# Fitting a minibinder to a staphylococcal SarA/SarZ/Rot-like regulator

A surface that mixes exposed hydrocarbon with positive charge poses a chemical problem: a partner has to cover the nonpolar side chains without stripping water from charges that it leaves unpaired. The site considered here, on a SarA/SarZ/Rot-like helix-turn-helix transcriptional regulator from Staphylococcus, was of this kind, and its partner was an 86-residue helical minibinder. All structures, and every gain, loss or tie in binding, were computed rather than measured.

Target sequence: MQSPMTQTSESIFYYELHRKQLLNQVKKHYDLKLNDLLFLKHLLACDSTCIPLYQVKRNLTFSLMEVHKSLTTLTDQRIIGKKRSNEDERKVFITLTEEQIEKIKQLLNEFEVLQQNVLQGMN

Starting binder sequence: SEEEEKEAKELQDQVEDEAAEESNQSPGGMSLRQIIRLLERLGKKYAKKAKSPAVRRLLLRKIAKFIRDGREWFADELAAEEAANQ

In silico complex, binder last:
Amino acid sequence: MQSPMTQTSESIFYYELHRKQLLNQVKKHYDLKLNDLLFLKHLLACDSTCIPLYQVKRNLTFSLMEVHKSLTTLTDQRIIGKKRSNEDERKVFITLTEEQIEKIKQLLNEFEVLQQNVLQGMN
Amino acid sequence: SEEEEKEAKELQDQVEDEAAEESNQSPGGMSLRQIIRLLERLGKKYAKKAKSPAVRRLLLRKIAKFIRDGREWFADELAAEEAANQ
Repeated sequence: MQSPMTQTSESIFYYELHRKQLLNQVKKHYDLKLNDLLFLKHLLACDSTCIPLYQVKRNLTFSLMEVHKSLTTLTDQRIIGKKRSNEDERKVFITLTEEQIEKIKQLLNEFEVLQQNVLQGMN
Repeated sequence: SEEEEKEAKELQDQVEDEAAEESNQSPGGMSLRQIIRLLERLGKKYAKKAKSPAVRRLLLRKIAKFIRDGREWFADELAAEEAANQ
């Protein structure tokens, strides 16, 4: 991992030059936004197939609206699932099947390749 | 139709994006109630851009569903807001 200060300074300028192209390709290939991929990366880091929504809200720097937007998009595309608590229907969990976990890993790996191609000028 | 569904989805996406941008600029963030009012306002704004009455109805229905889904997912937060107003 490279120095945060040096890499942040160079990466921000280089990323900004290619930002629109990267985001357009993410939308084209996956019908998703960058925040959706970040949301999925966070879900994998929880290392669980059933994740309480309050934990996601607490640990992401997303606004309530951003969380809601990603939840809707990912659920509508069946990339994640939803489950209510039997004991308290106000409590909601994000669920992930084995197939969904593998798909998410694949998406994130493909994003890494796409990101490298865009930032290295290989599109 | 498939074309009308696509247009309504694109308009919904624009509503959601603008709502997220406005929410991010709000000092201290927005409550669920404030987000709902924002979505209702933006839904009406973008409904005026719909090419047909059918697309307008689809968009407003999608926004209503988005709001209902949010009430469900954030039911704990909504209940706490309602209790605080008592």

At the start, binder Glu16 and Ala19 in helix 1, Ile35 and Leu39 in helix 2, and Phe66 in helix 3 surrounded target Met65. Binder Trp73 and Phe74 lay against target His68, while acidic side chains paired with the target's lysines and arginines.

## E16L+F74W

Due to E16L+F74W, the predicted interaction was reinforced relative to the starting design. In binder helix 1, Leu16 touched target Met65 and Lys69, as the glutamate had. In helix 3, Trp74 kept the phenylalanine's contacts with target Leu53, Lys57, Leu64, Val67 and His68, and added a hydrogen bond to His68. Leucine suits a methionine neighbour, and an indole offers a donor that a phenyl ring lacks, so either change could have outweighed the loss of salt bridges to target Lys82 and Lys91. Both were carried forward.

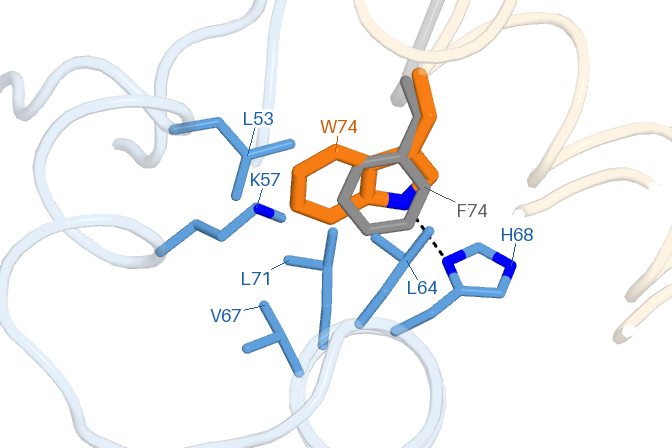
F74W beside target Leu53, Lys57, Leu64 and His68, with the old side chain gray, the new one orange and target residues blue. Here and below, any dashes link polar atoms that lie close in one sampled model; the discussion ignores those that don't recur across predictions.

## A19D+E77D

Variant A19D+E77D had far lower predicted affinity than the best design so far. Binder Asp77, in helix 3, turned a glancing contact with target Lys57 into a salt bridge. Asp19, however, put a carboxylate where a methyl group had met target Met65, and binder Ile35 lost target Leu64 and Met65. Desolvating that charge was a plausible cost.

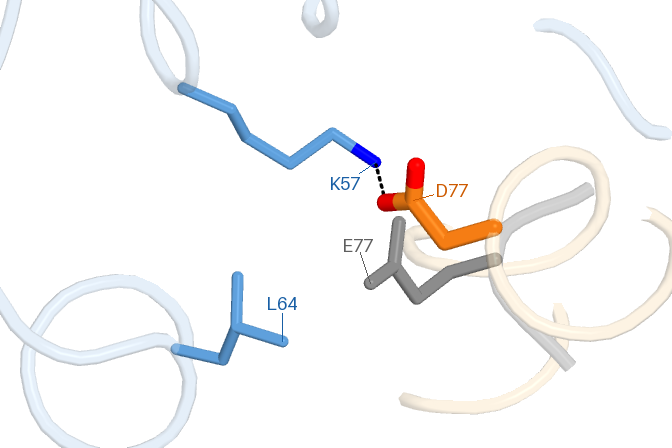
E77D with target Lys57 and Leu64.

## A20W+F66M

In the presence of A20W+F66M, modelled binding appeared greatly diminished. Binder Ala20, in helix 1, had only grazed the target; tryptophan hydrogen-bonded to target Glu66, while binder Asn24 lost its bonds to that residue and Ser63. Binder Met66 still reached target His68 and Thr72, but lacked the ring's contacts with Met65 and Lys69 and the backbone hydrogen bond to His68.

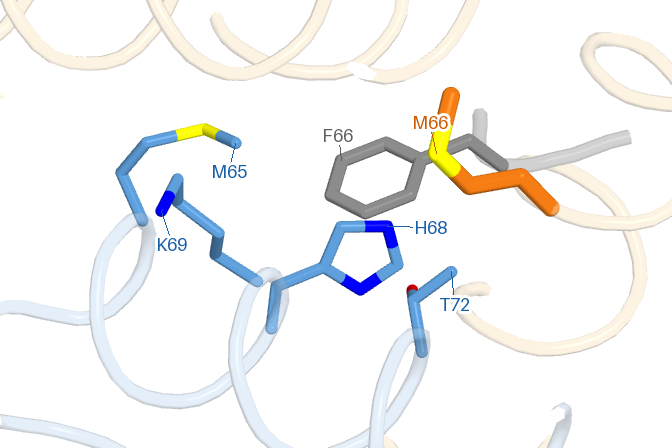
F66M with target Met65, His68, Lys69 and Thr72.

## A20V+L39Y

A20V+L39Y left the binder's predicted hold much looser than that of the best design so far. Binder Val20 made fuller contact with target Met65 and Glu66, but Tyr39 found no stable partner where leucine had touched Met65. Binder Leu16 also parted from that methionine, and Trp74 lost its hydrogen bond, suggesting that the added bulk disturbed the fit.

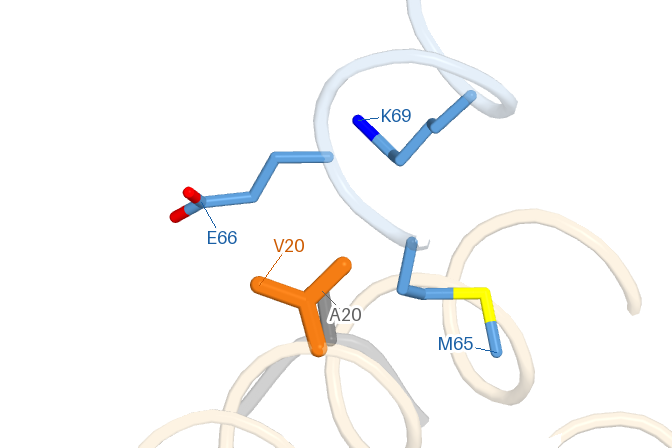
A20V near target Met65, Glu66 and Lys69.

## I35Y+L39F

After I35Y+L39F, the binder was expected to hold the target far more loosely than the best design so far did. The new helix 2 rings kept the old partners, target Leu64 and Met65 for Tyr35 and Met65 for Phe39. Yet binder Leu16 lost Met65, and hydrogen bonds from binder Asn24 to target Ser63 and from Trp74 to His68 disappeared. The rings may have been too large for space that aliphatic chains had filled.

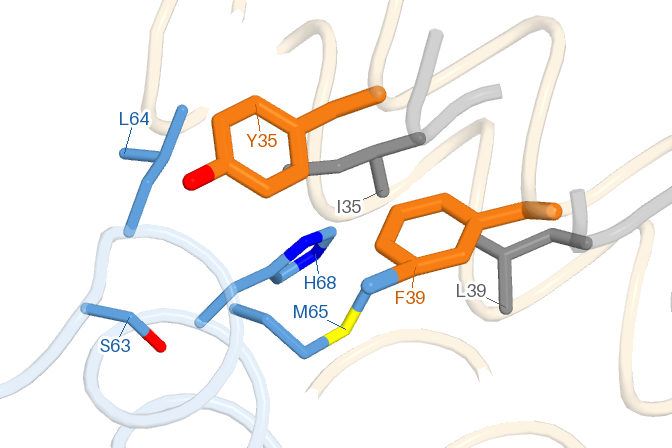
I35Y+L39F beside target Ser63, Leu64, Met65 and His68.

## A20E+L39F

Due to A20E+L39F, the computed interaction was severely undermined. Unlike alanine, binder Glu20 formed a salt bridge with target Lys69, but it also approached the like charge of target Glu66. Binder Phe39 stayed on target Met65, while Leu16 left it and Asn24 lost its hydrogen bonds. Repulsion, crowding or both could have outweighed the new ion pair.

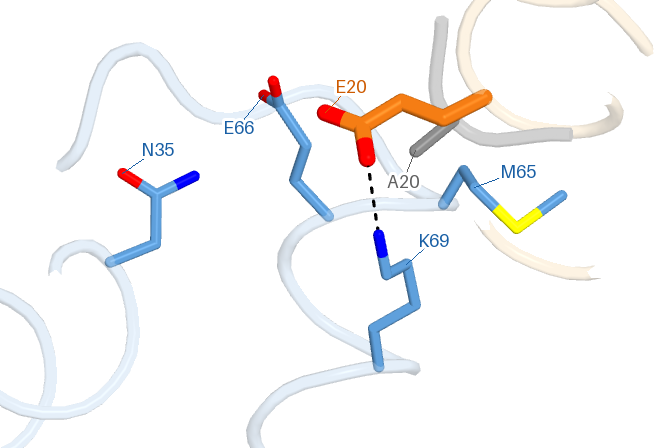
A20E among target Met65, Glu66 and Lys69.

## F66W+E77D

For variant F66W+E77D, predicted affinity fell far below that of the best design so far. Binder Trp66 retained target Met65, His68 and Lys69 but lost Thr72, and binder Trp74 no longer hydrogen-bonded to His68. Binder Asp77 again paired with target Lys57. The larger ring perhaps fitted poorly, although these modest differences did not fully explain the size of the fall.

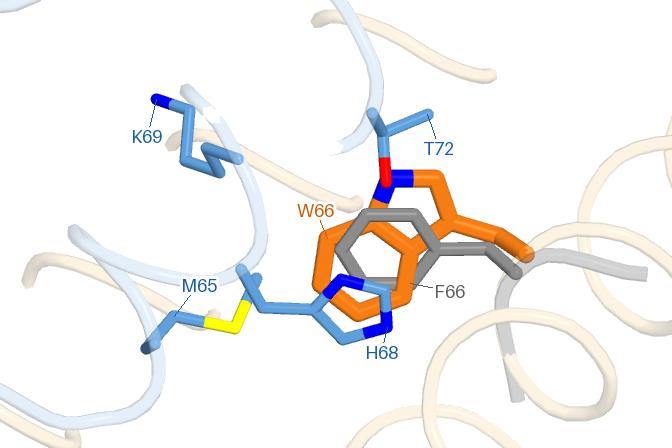
F66W against target Met65, His68, Lys69 and Thr72.

## W73L+D76L

With W73L+D76L present in helix 3, computed binding appeared much weaker. Binder Leu73 kept target Val92 but exchanged the tryptophan's contact with Lys82 for one with Leu53. Binder Leu76 still lay along target Arg90, without the aspartate's salt bridge. Leaving that arginine beside hydrocarbon alone probably contributed.

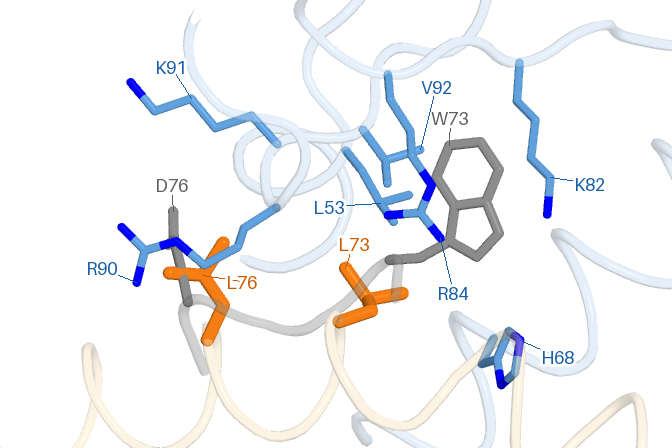
W73L+D76L with target Leu53, Lys82, Arg90 and Val92.

## N24K+G70K

N24K+G70K left the modelled hold far looser than in the best design so far. Binder Asn24, in helix 1, had hydrogen-bonded to target Ser63 and Glu66, and Gly70, in helix 3, had made a backbone hydrogen bond to target His68. The variant could not be placed reliably on the target, so its contacts were unknown. Long cationic side chains may have suited neither close approach.

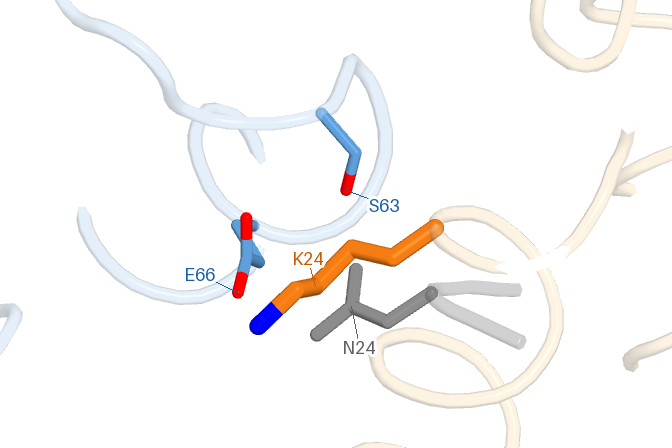
N24K with target Ser63 and Glu66.

## E72R+W73F

After E72R+W73F, the binder was predicted to grip more loosely than the best design so far. In helix 3, Arg72 replaced a salt bridge to target Arg84 with a presumably repulsive like charge. Binder Phe73 touched target Leu53 and Val92 but no longer Lys82. Farther off, binder Ala19 and Ile35 lost packing contacts, and Phe66 its backbone hydrogen bond.

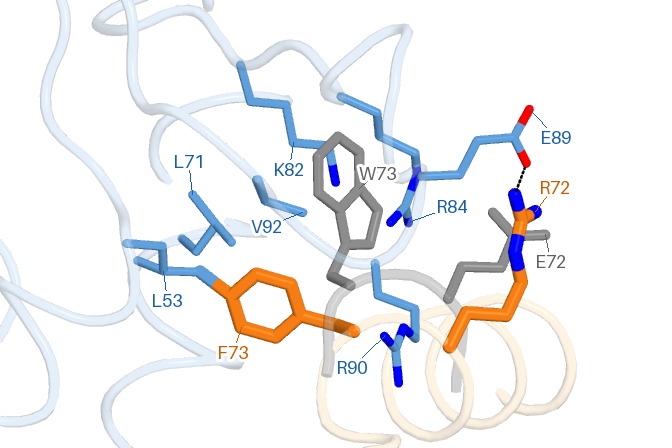
E72R+W73F near target Leu53, Lys82, Arg84 and Val92.

## L16A+A19K

Due to L16A+A19K, the predicted interaction was badly undermined. Binder Leu16 had covered target Met65 and Lys69, with Ala19 also against the methionine. No dependable bound arrangement emerged for the variant. Removing hydrocarbon at one position while adding a long charged chain at the other could have spoiled that cover.

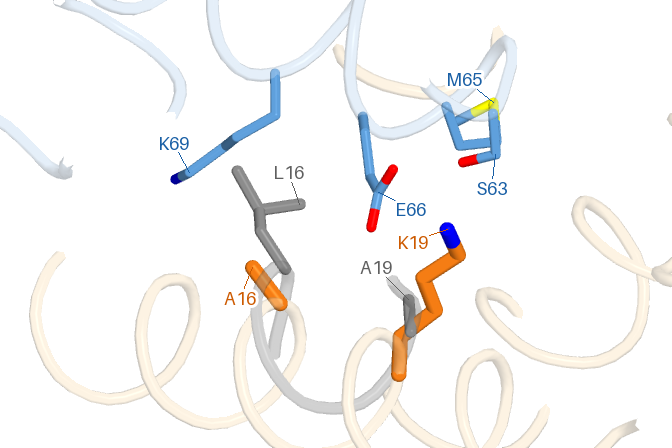
L16A+A19K with target Met65, Glu66 and Lys69.

## L16Y+F66I

Variant L16Y+F66I showed a large decrease in computed affinity against the best design so far. Binder Tyr16 preserved the contacts with target Met65 and Lys69. Binder Ile66 kept only the backbone hydrogen bond to target His68, and Trp74 lost touch with that histidine. A short, branched chain apparently could not span the surface as a flat ring had.

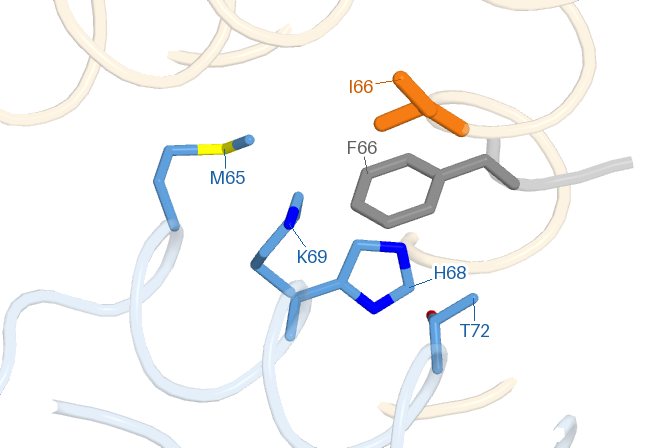
F66I beside target Met65, His68, Lys69 and Thr72.

## F66T+W74V

In the presence of F66T+W74V, predicted binding appeared sharply diminished. Binder Thr66 retained only target His68, and Val74 made no lasting contact where the indole had stretched from target Leu53 to His68. Binder Gly70 also lost its backbone hydrogen bond. New salt bridges elsewhere seemingly could not repay the missing aromatic surface.

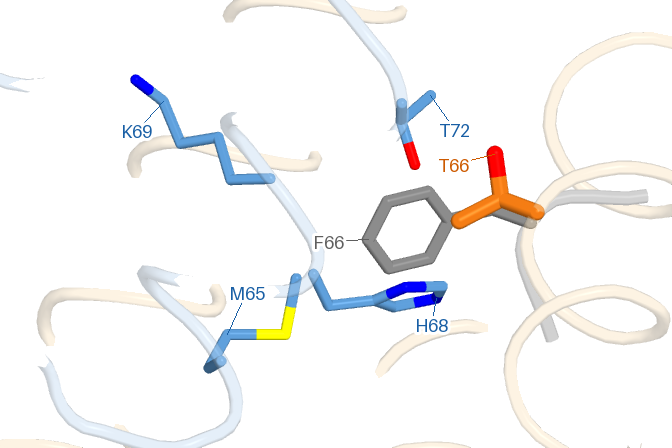
F66T with target Met65, His68, Lys69 and Thr72.

## L16E+A75P

L16E+A75P left the predicted hold about as it was in the best design so far. The restored binder Glu16 touched target Met65 and Lys69 as leucine had, presumably through its methylene groups. In helix 3, Pro75 reached target Arg90, whereas alanine had lacked a steady partner. Either leucine mattered little or the proline offset its removal. Neither change was kept.

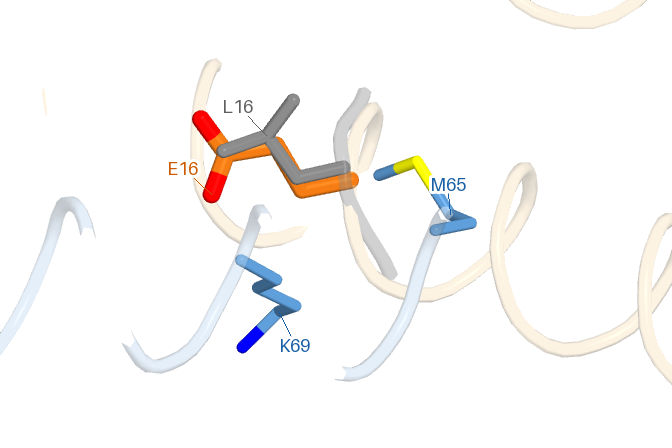
L16E against target Met65 and Lys69.

## L39E+E77T

After L39E+E77T, the modelled binder held on much more loosely than the best design so far. Binder Glu39 took over the leucine's contact with target Met65, and nearby binder Leu32 lost target Leu64. Binder Thr77, like the glutamate before it, only brushed target Lys57 and Leu64. A carboxylate within the nonpolar cluster seemed the likelier liability.

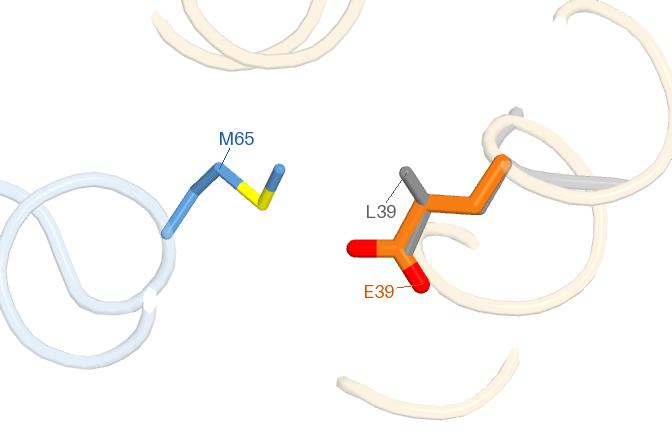
L39E next to target Met65.

## E72L+W73D

Due to E72L+W73D, the computed interaction was reinforced over that of the best design so far. Binder Leu72 gave up the glutamate's salt bridge to target Arg84 and rested against that arginine instead. Binder Asp73 lost the tryptophan's contact with target Val92, but touched Leu53 and formed salt bridges with Lys82 and Arg84.

In effect, the negative charge moved one residue along helix 3, probably to a better place for the basic side chains of the target's strands. Neither change was tested alone. Both were carried forward, although binder Asp13 now lay near the like charge of target Asp31.

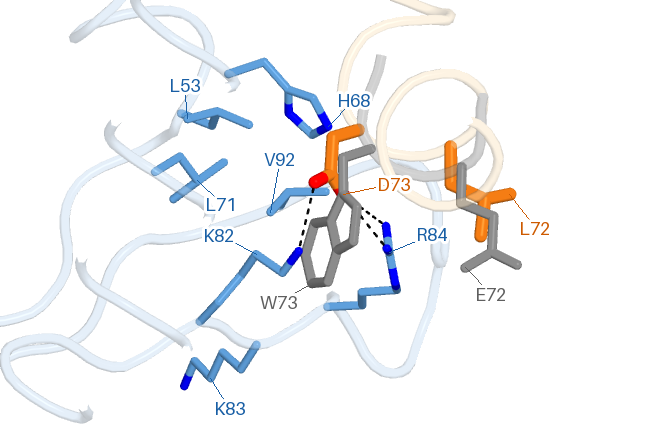
E72L+W73D with target Leu53, Lys82, Arg84 and Val92.

## W74R+E77A

Variant W74R+E77A had much lower predicted affinity than the new best design so far. Of the indole's partners, binder Arg74 kept only target Leu64, and the hydrogen bond to His68 was gone. Binder Ala77 met target Lys57 more closely than the glutamate had. A flexible cation was probably a poor substitute for a broad ring on a largely nonpolar patch edged by lysine.

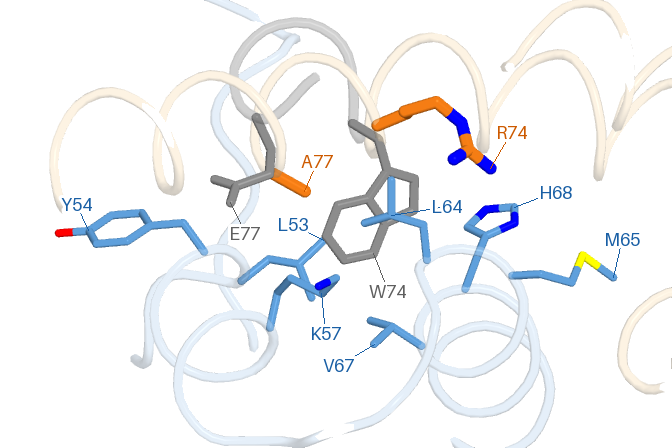
W74R+E77A among target Leu53, Lys57, Leu64 and His68.

## L16N+F66A

With L16N+F66A present, modelled binding appeared greatly reduced. Binder Asn16 remained against target Met65 and Lys69, but Ala66 scarcely reached His68 and lost the ring's other partners. The backbone hydrogen bond of binder Gly70 went too, as did the salt bridge from binder Asp13 to target Lys27. A gap left by the ring was a likely cause.

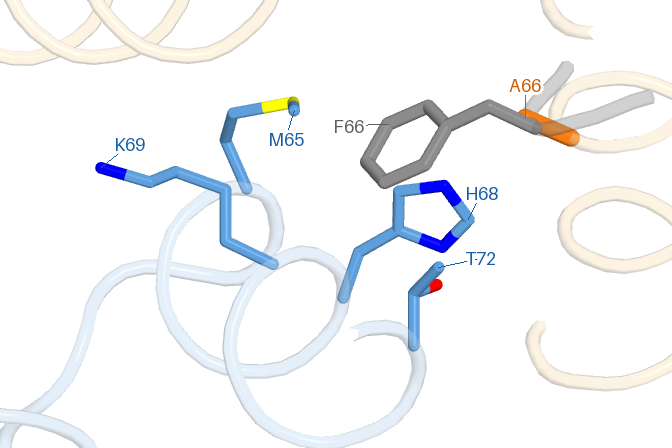
F66A near target Met65, His68, Lys69 and Thr72.

## A19I+E77S

A19I+E77S left the expected hold far looser than that of the best design so far. Binder Ile19 touched target Met65 as alanine had, and Ser77, like the glutamate, only skimmed target Lys57. Binder Asn24 lost its hydrogen bond to target Ser63. Isoleucine may have nudged helix 1 outward, but the contacts explained little of so large a loss.

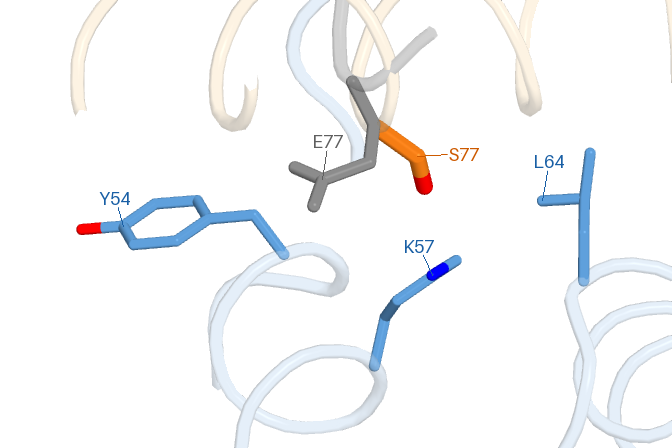
E77S with target Tyr54, Lys57 and Leu64.

## E16L+E72L+W73D+F74W

The best design overall carried E16L+E72L+W73D+F74W. It was predicted to bind far better than the starting design, and its interface was modelled with confidence.

Final binder sequence: SEEEEKEAKELQDQVLDEAAEESNQSPGGMSLRQIIRLLERLGKKYAKKAKSPAVRRLLLRKIAKFIRDGRLDWADELAAEEAANQ

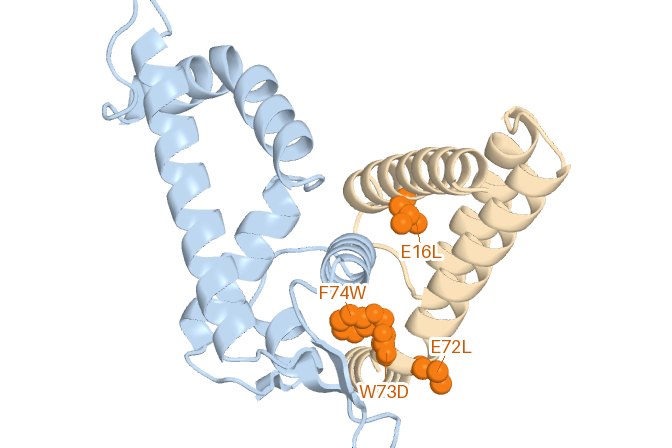
The whole final complex, with the target pale blue, the binder pale orange and the side chains of E16L+E72L+W73D+F74W as orange spheres.

## What this target asked of a binder

Because changes always came in pairs, the preferences of single positions remained inferences. The predictions favored an aromatic centre on the binder: phenylalanine at 66, spanning target Met65, His68, Lys69 and Thr72, and tryptophan at 74, covering the nonpolar patch around target Leu64 and hydrogen-bonding to His68. Every variant that replaced Phe66 or Trp74 fared far worse.

Around target Met65, they favored compact nonpolar binder residues, namely Ala19, Ile35 and Leu39, with a small Ala20 alongside. Binder position 16 accepted leucine or, together with Pro75, glutamate. Binder Asn24 and Gly70 supplied hydrogen bonds nearby.

At the rim, they favored well-placed acids: binder Asp73, with Leu72 beside it, facing target Lys82 and Arg84, and binder Asp76 facing target Arg90. Binder Asp13 and Asp17 paired with target lysines but were never varied, and Glu77 was replaced only alongside other suspect changes.

The predictions argued against extra bulk or charge at binder positions 19, 20 and 39, against aromatic rings at 35 and 39, and against a cation facing target Arg84. A new salt bridge was no guarantee of stronger predicted binding when the packing around target Met65 and His68 was disturbed.